Recognizing the catalytic subunit of molybdopterin synthase

The site on this bacterial molybdopterin synthase catalytic subunit poses a mixed chemical problem. Aromatic and aliphatic side chains lie among charged residues and exposed backbone groups, so a binder must cover nonpolar surface without stranding the polar atoms beside it. All structures and effects on binding described here come from computation and have not been tested by experiment.

Target sequence: MIRITDREIDPSAVLEQVGALSDGAQILFLGTVRNHNEGRSVDGLRYEAYPEMAISVLEEIVAEARERFGGPRVAVVHRIGALDIGDVAVAVAVSAPHRGEAFDAARYVMEELKQRLPVWKEERYVGGEREWVAGKEPQP

Starting binder sequence: QNNSRRKRVFVAEKGKIRYAIAIEEKYFEGMKEYFRSLGFKVTEYTPEEAEKYGIYEEVRKQRDDLPY

Computed backbone of the complex, before any changes:
């Protein structure tokens, strides 16, 4: 499963998309919204993505991970729009026969996603960066 | 130009929001149109301009700044 969504991510549901009786290892990675960035306090975060390219890039990354690490099962969900502190922005679930392939595939997917996914963020900083939000944050 | 993996550069701006983007040729026109449809002003840069004005560095910093 590969998905870009403007809805809350359910980590358990993402993990349920992987696994097999032949797999002895499962990994779930969660990227969450932090309350700080570059030494400044943050009170929210917005992600934008280019959906057509985002799905295609994620498919490529997952195919690469499967080829490199012995065919692991992989699910990826990335949330877009306005997120609150502590919300899950990205979930990557991996299953494989053994822990080595599972860890390697999960790391590969996240490293490549961070470099290649057409996604951009805008932090909302406490104190200085909120003046444009008088009416509400922009729609996606 | 025939290599879909050759990167093109534009900047999308709306109010205080600024995104610097280097993207494969095959997505360049579509992504510019996507940002325009969201109300962004799109400015295209040549490779020489992008290097001169530090746009490539800005692109890299935006990737590094992703919290995950």
């Amino acid at each position: 499963m590969i998905r870009i969504t403007d809805r809350e991510i359910d980590p358990s549901a993402v993990l349920e998309q992987v696994g097999a009786l032949s797999d002895g290892a499962q990994i779930l990675f969660l990227g969450t919204v932090r309350n700080h960035n570059e030494g400044r306090s943050v009170d929210g975060l917005r992600y934008e993505a280019y959906p057509e390219m985002a799905i295609s890039v994620l498919e490529e990354i997952v195919a690469e991970a499967r080829e490199r690490f012995g065919g692991p099962r992989v699910a990826v969900v990335h949330r877009i729009g306005a997120l609150d502190i502590g919300d899950v922005a990205v979930a990557v679930a991996v299953s494989a026969p053994h822990r080595g392939e599972a860890f390697d595939a999960a790391r590969y997917v996240m490293e490549e996603l961070k470099q290649r996914l057409p996604v951009w963020k805008e932090e909302r900083y406490v104190g200085g960066e909120r003046e444009w939000v008088a009416g509400k944050e922009p729609q996606p | 130009q025939n290599n879909s993996r050759r990167k093109r550069v534009f900047v999308a701006e709306k109010g205080k929001i600024r995104y610097a983007i280097a993207i494969e040729e095959k997505y360049f026109e579509g992504m510019k149109e996507y940002f325009r449809s969201l109300g962004f002003k799109v400015t295209e840069y040549t490779p020489e301009e992008a290097e001169k004005y530090g746009i490539y560095e800005e692109v890299r910093k935006q990737r590094d700044d992703l919290p995950y």

The 68-residue binder presents its second strand and first helix to the target's Y50, M53 and W120, while its third helix and tail lie near the target's K114 and K121. Each round alters the template, the best design so far, and is judged against it. Substitutions are always in the binder.

In round 1, Y19R+M31L+R63K outperforms the starting design in silico and becomes the template. On the first helix, L31 keeps methionine's contacts with target Y50 and W120 and adds M53 and P118. On the strand, R19 still meets W120 but leaves E48. K63 bonds to the target backbone only at L117, where arginine also reached K114 and V119. Fuller nonpolar packing may outweigh that loss.

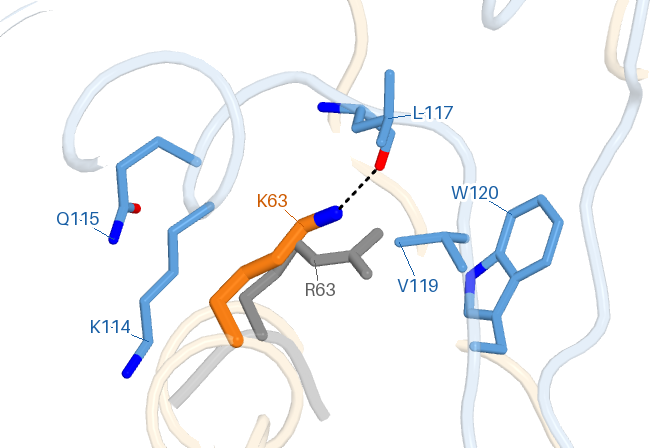
R63K near target K114, L117 and V119, with the old side chain gray, the new one orange and target residues blue. Each close-up shows one of several predicted models, with close polar atoms joined by dashes; only those that persist from model to model count as bonds in the text.

Round 2, R19S+Y27Q+Y68F, is predicted to be very harmful and yields no reliable binding geometry. In the template, binder R19 rests on target W120, Y27 covers M53 and V57 while hydrogen-bonding to S56 and E60, and the terminal Y68 sits among nonpolar residues, bonded to H78. Phenylalanine lacks the hydroxyl for that bond, but any of these changes could be responsible.

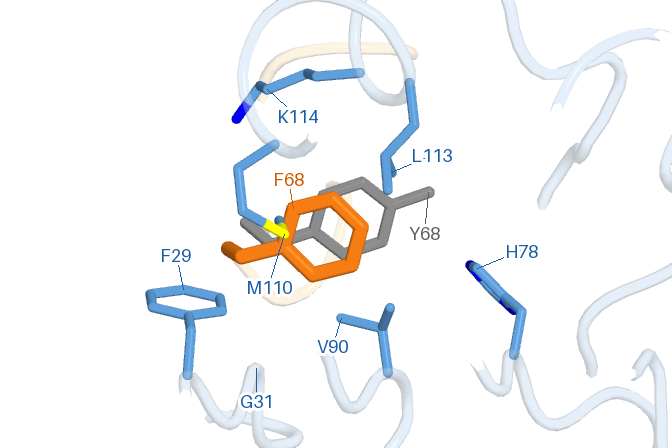
Y68F among target F29, H78, V90, M110 and L113.

Round 3 makes K63R alone, which outperforms the template in silico and is kept. Arginine regains hydrogen bonds to the target backbone at K114 and V119, alongside L117. Its broad guanidinium group probably bridges carbonyls better than lysine's amine. The gain in round 1 therefore seems to come from position 19, position 31 or both.

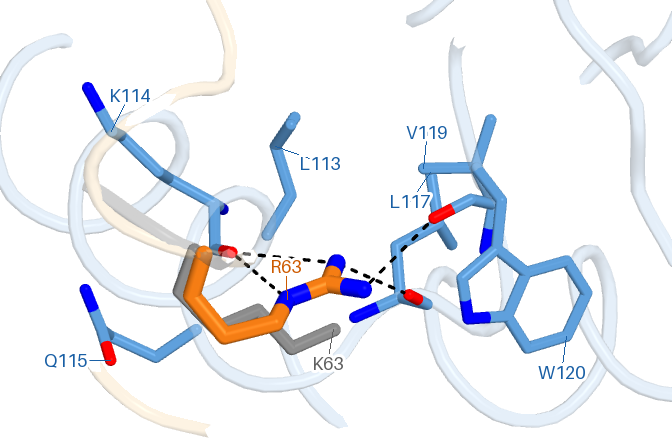
K63R beside target K114, L117 and V119.

Y27V+D64P, in round 4, underperforms badly in silico, and the binder cannot be placed with confidence. Valine lacks the reach and hydroxyl that tyrosine uses along the target helix from M53 to E60. Proline may also distort the binder's third helix, where the D64 backbone bonds to target K114.

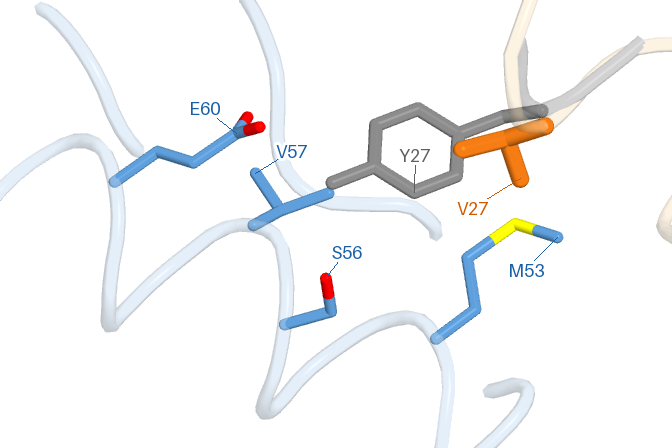
Y27V near target M53, S56, V57 and E60, with the variant laid onto the earlier pose.

In round 5, K16V+G30A+Y34A is predicted to be strongly harmful, and the binder shifts position. Binder residue 16 has no stable contact in either form, and residue 30 only grazes the target. The clearest loss is at Y34, whose packing on target A49 and Y50 and hydrogen bond to the A49 backbone vanish with alanine.

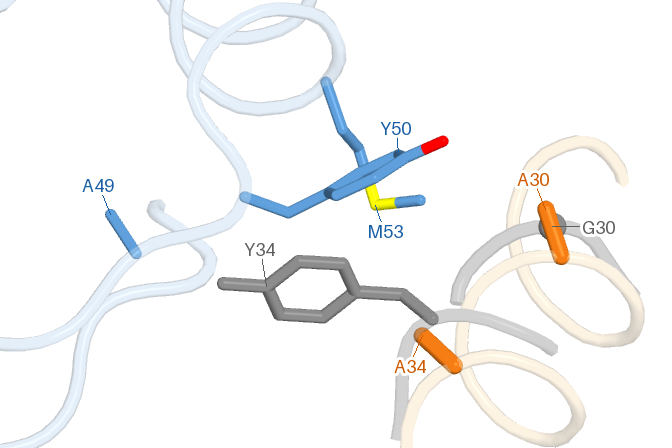
Y34A and G30A beside target A49, Y50 and M53.

Round 6 tries R19V+E24H+Y34V, which underperforms by a wide margin in silico and gives no dependable complex. Replacing binder E24 removes a charge close to target E60, which in principle relieves repulsion. The short valines, however, can reproduce neither arginine's reach along target W120 nor tyrosine's bond to A49.

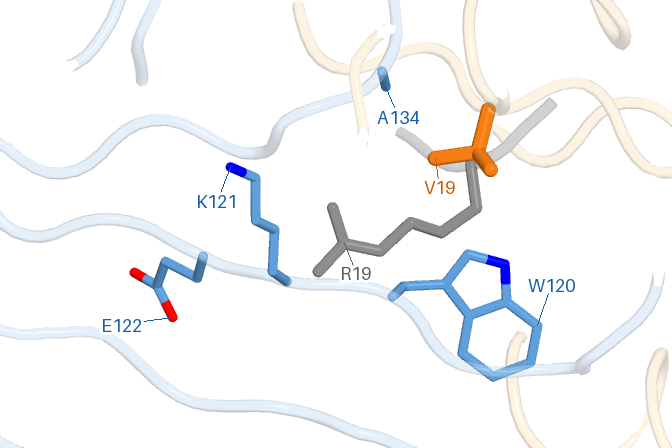
R19V near target W120, K121 and E122.

G30E+P67D, in round 7, is predicted to be helpful and gives the new template. Where glycine hardly met the target, E30 packs against Y50 and M53 and hydrogen-bonds to Y50. In the tail, D67 trades proline's packing on target Y47 and K121 for a salt bridge to K121 and hydrogen bonds to Y47 and the R34 backbone. These additions apparently offset its proximity to the acidic target residue E123.

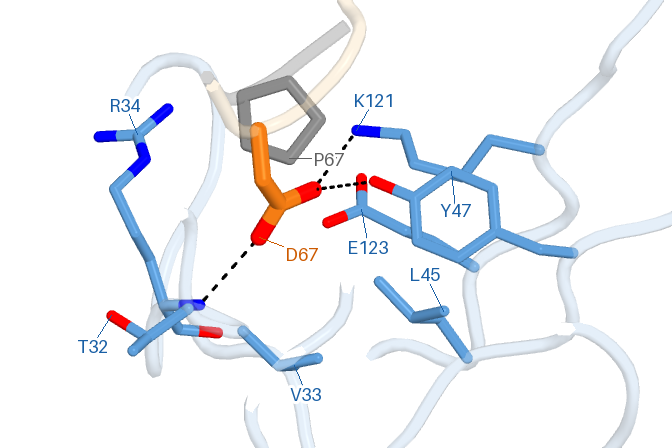
P67D among target R34, Y47, K121 and E123.

Round 8, R19H+F35M+D65N, is predicted to be harmless but no better, so the template stands. Binder H19 and M35 both preserve packing on target W120. N65 keeps a backbone bond to target K121, giving up aspartate's salt bridge there and its bond to N37 while escaping repulsion from E38 and E123. These effects may roughly cancel.

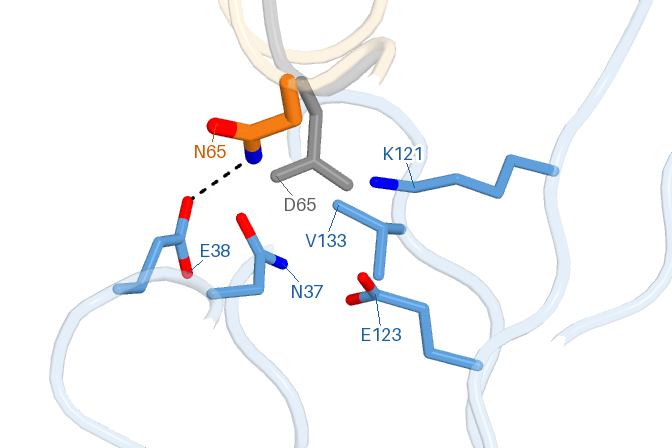
D65N near target N37, E38, K121 and E123.

In round 9, Y27H+D65E+D67T underperforms severely in silico. Binder H27 retains target M53 and V57 but misses S56 and E60. T67 finds hydrogen bonds to target T32 and Y47, yet neither it nor E65 forms a salt bridge with K121. Thinner coverage of the helix and lost charge pairing are both plausible causes.

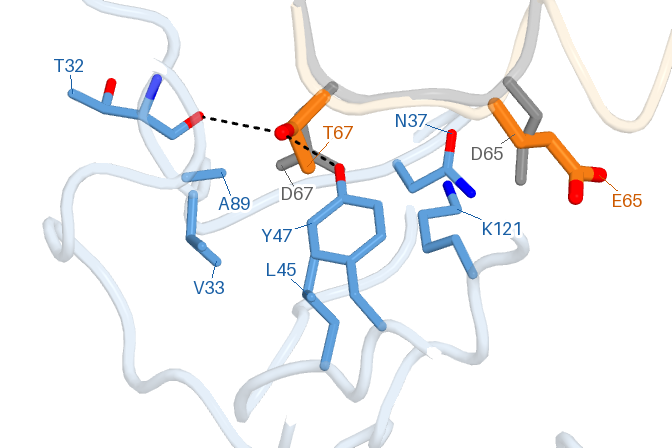
D67T and D65E near target T32, N37, Y47 and K121.

E30F+L31Y+R63K, in round 10, is predicted to be markedly harmful. Binder F30 meets target M53 but abandons Y50, and Y31 bonds to the P118 backbone while losing W120. K63 again reaches the backbone only at L117. Lysine already trails arginine in round 3, so the bulkier helix residues need not bear the whole cost.

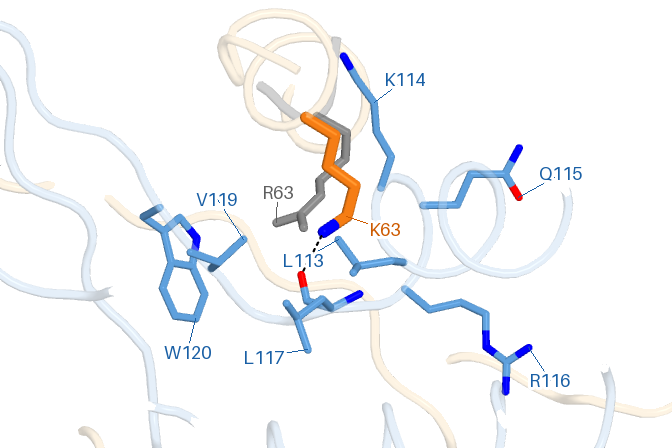
R63K beside target K114, L117 and V119.

Round 11 introduces I21L+Y34W+D65W, which underperforms heavily in silico. Binder L21 still touches target W120. W34 packs more widely than tyrosine, on A49, Y50 and W120, but loses the bond to the A49 backbone. W65 lies against target E123 in place of aspartate's links to N37 and the K121 side chain. Extra aromatic surface seems a poor exchange for these polar contacts.

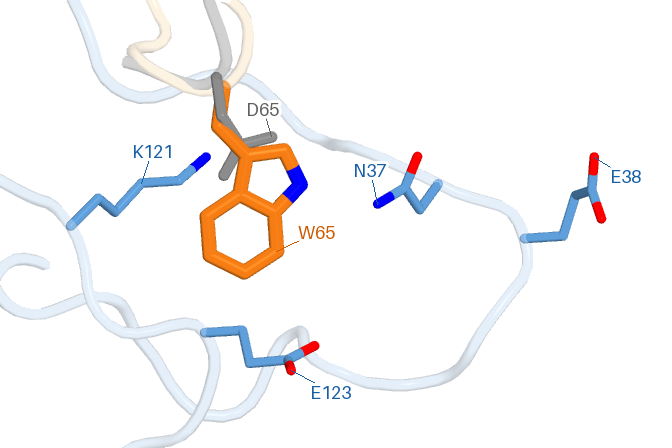
D65W near target N37, E38, K121 and E123.

In round 12, R19T+R63Y+L66V is predicted to be very harmful, with the binder settling in a different position. Its T19 only brushes target W120, Y63 makes none of arginine's backbone bonds, and V66 leaves target K114 for Y47. Loosening both the strand and the tail could explain the movement.

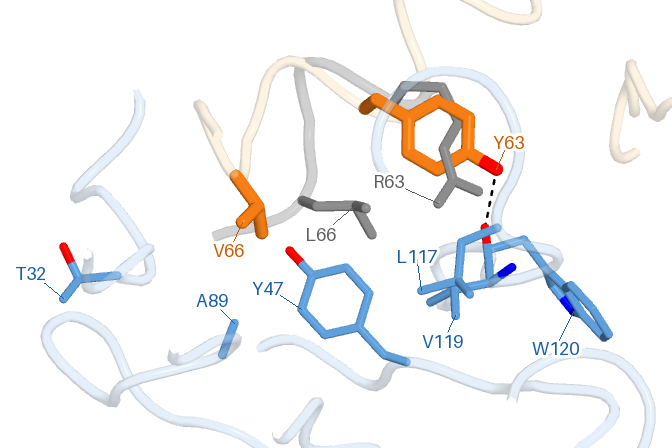
R63Y and L66V near target Y47, L117, V119 and W120, with the old binder laid onto the new pose.

Round 13, E24K+Y34I+D65I, underperforms greatly in silico and leaves the binding mode uncertain. Lysine should suit nearby target E60, but the isoleucine side chains cannot supply the bond from binder Y34 to target A49 or those from D65 to N37 and K121.

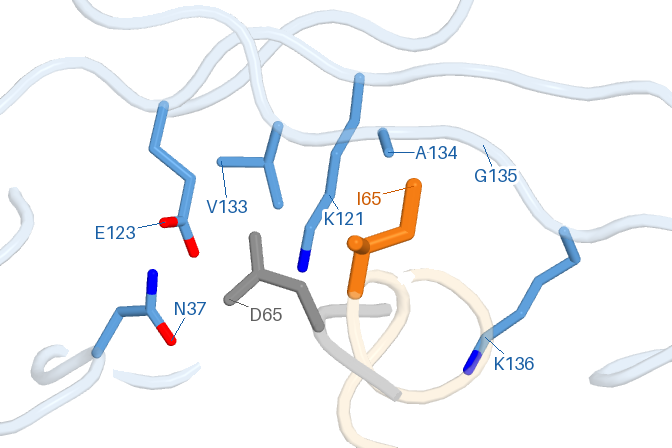
D65I near target N37, K121 and E123.

K7M+I17K+F35M, in round 14, outperforms the template in silico and replaces it. Binder I17 had no lasting contact in that template, whereas K17 forms salt bridges with target E48 and E122, and R19 now pairs with E48 too. M7 remains peripheral and M35 keeps target W120. Charge complementarity is the likeliest benefit, and the gain comes even though binder R63 loses its backbone bonds to K114, L117 and V119.

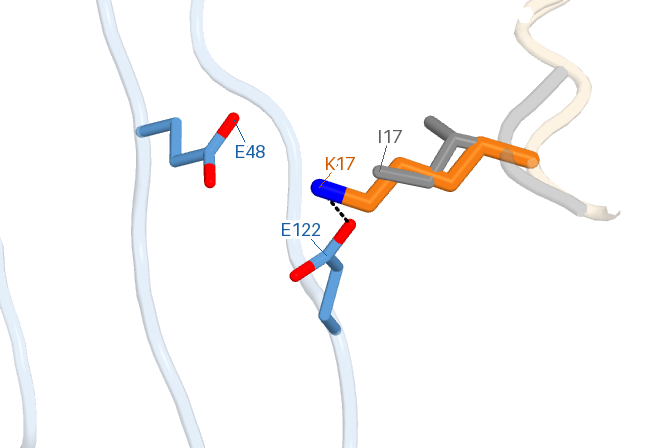
I17K beside target E48 and E122.

Round 15, K61R+D65N, is predicted to be harmless, without a gain, and is not kept. Binder R61 only skims target E38, while N65 turns repulsion from E38 into a hydrogen bond. That local improvement does not register overall.

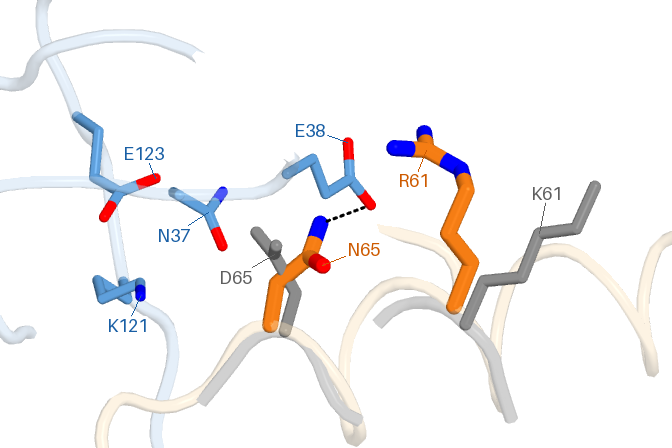
D65N and K61R near target N37, E38 and K121.

In round 16, R19H+E29D+D65N performs on a par with the template in silico, leaving it unchanged. Binder H19 stays on target W120 and exchanges the E48 salt bridge for a hydrogen bond to E122, perhaps an even trade. Residue 29 stays clear of the target, and N65 preserves the backbone bond to K121.

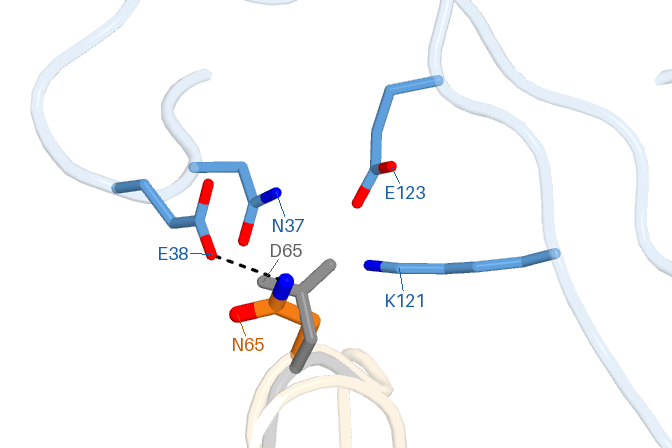
D65N beside target N37, E38, K121 and E123.

Round 17 makes I23V+E30L+L31K, which is predicted to be severely harmful and produces no trustworthy pose. Valine shortens the binder side chain that meets target M53 and P118, and L30 cannot hydrogen-bond to Y50. K31 would put a charge where leucine nestles among Y50, M53, P118 and W120, probably a costly burial.

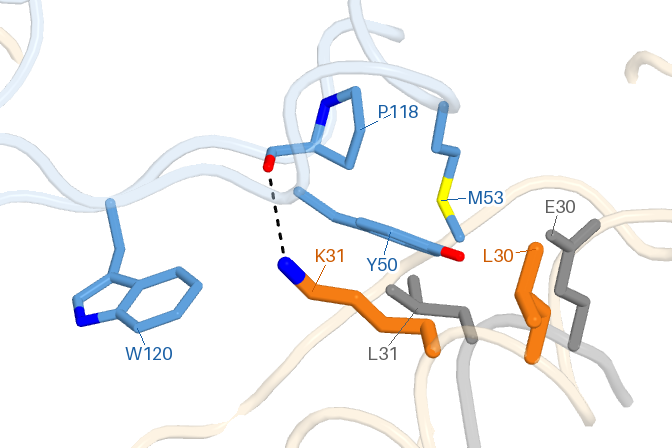
L31K and E30L near target Y50, M53, P118 and W120.

The best design is the template from round 14, which carries K7M+I17K+Y19R+G30E+M31L+F35M+P67D. It far outperforms the starting design in silico, and its interface is predicted with confidence.

Final binder sequence: QNNSRRMRVFVAEKGKKRRAIAIEEKYFEELKEYMRSLGFKVTEYTPEEAEKYGIYEEVRKQRDDLDY

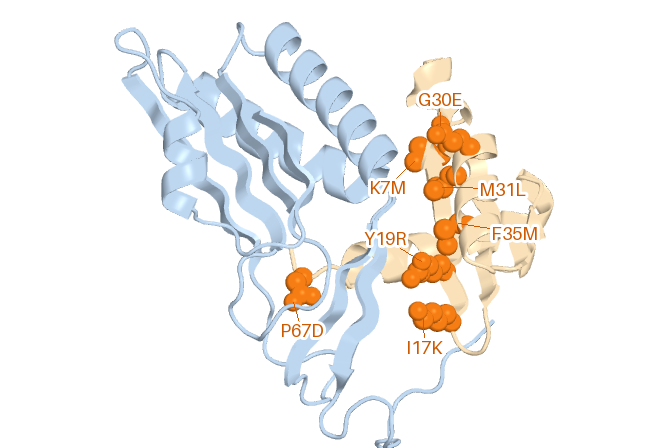
The whole final complex, with the target pale blue, the binder pale orange and side chains that differ from the start as orange spheres.

The predictions favor nonpolar side chains at binder positions 21, 23, 31 and 35, covering the target patch of Y50, M53, P118 and W120. Around it they favor residues that both pack and hydrogen-bond: binder Y27 toward target E60, E30 toward Y50 and Y34 toward the A49 backbone. Binder Y68 does the same at target H78, among F29, V90, M110 and L113. Lysine at 17 and arginine at 19 complement the target's acidic E48 and E122 between them, with histidine tolerated at 19. Near the tail, the models prefer arginine to lysine at 63, accept aspartate or asparagine at 65, and favor aspartate at 67 opposite target K121.

The predictions argue against replacing the interface tyrosines, shortening residue 19, placing charge at 31 or putting large nonpolar groups at 65. Only the preference at 63 rests on an isolated substitution, and the rest is inferred from changes made together.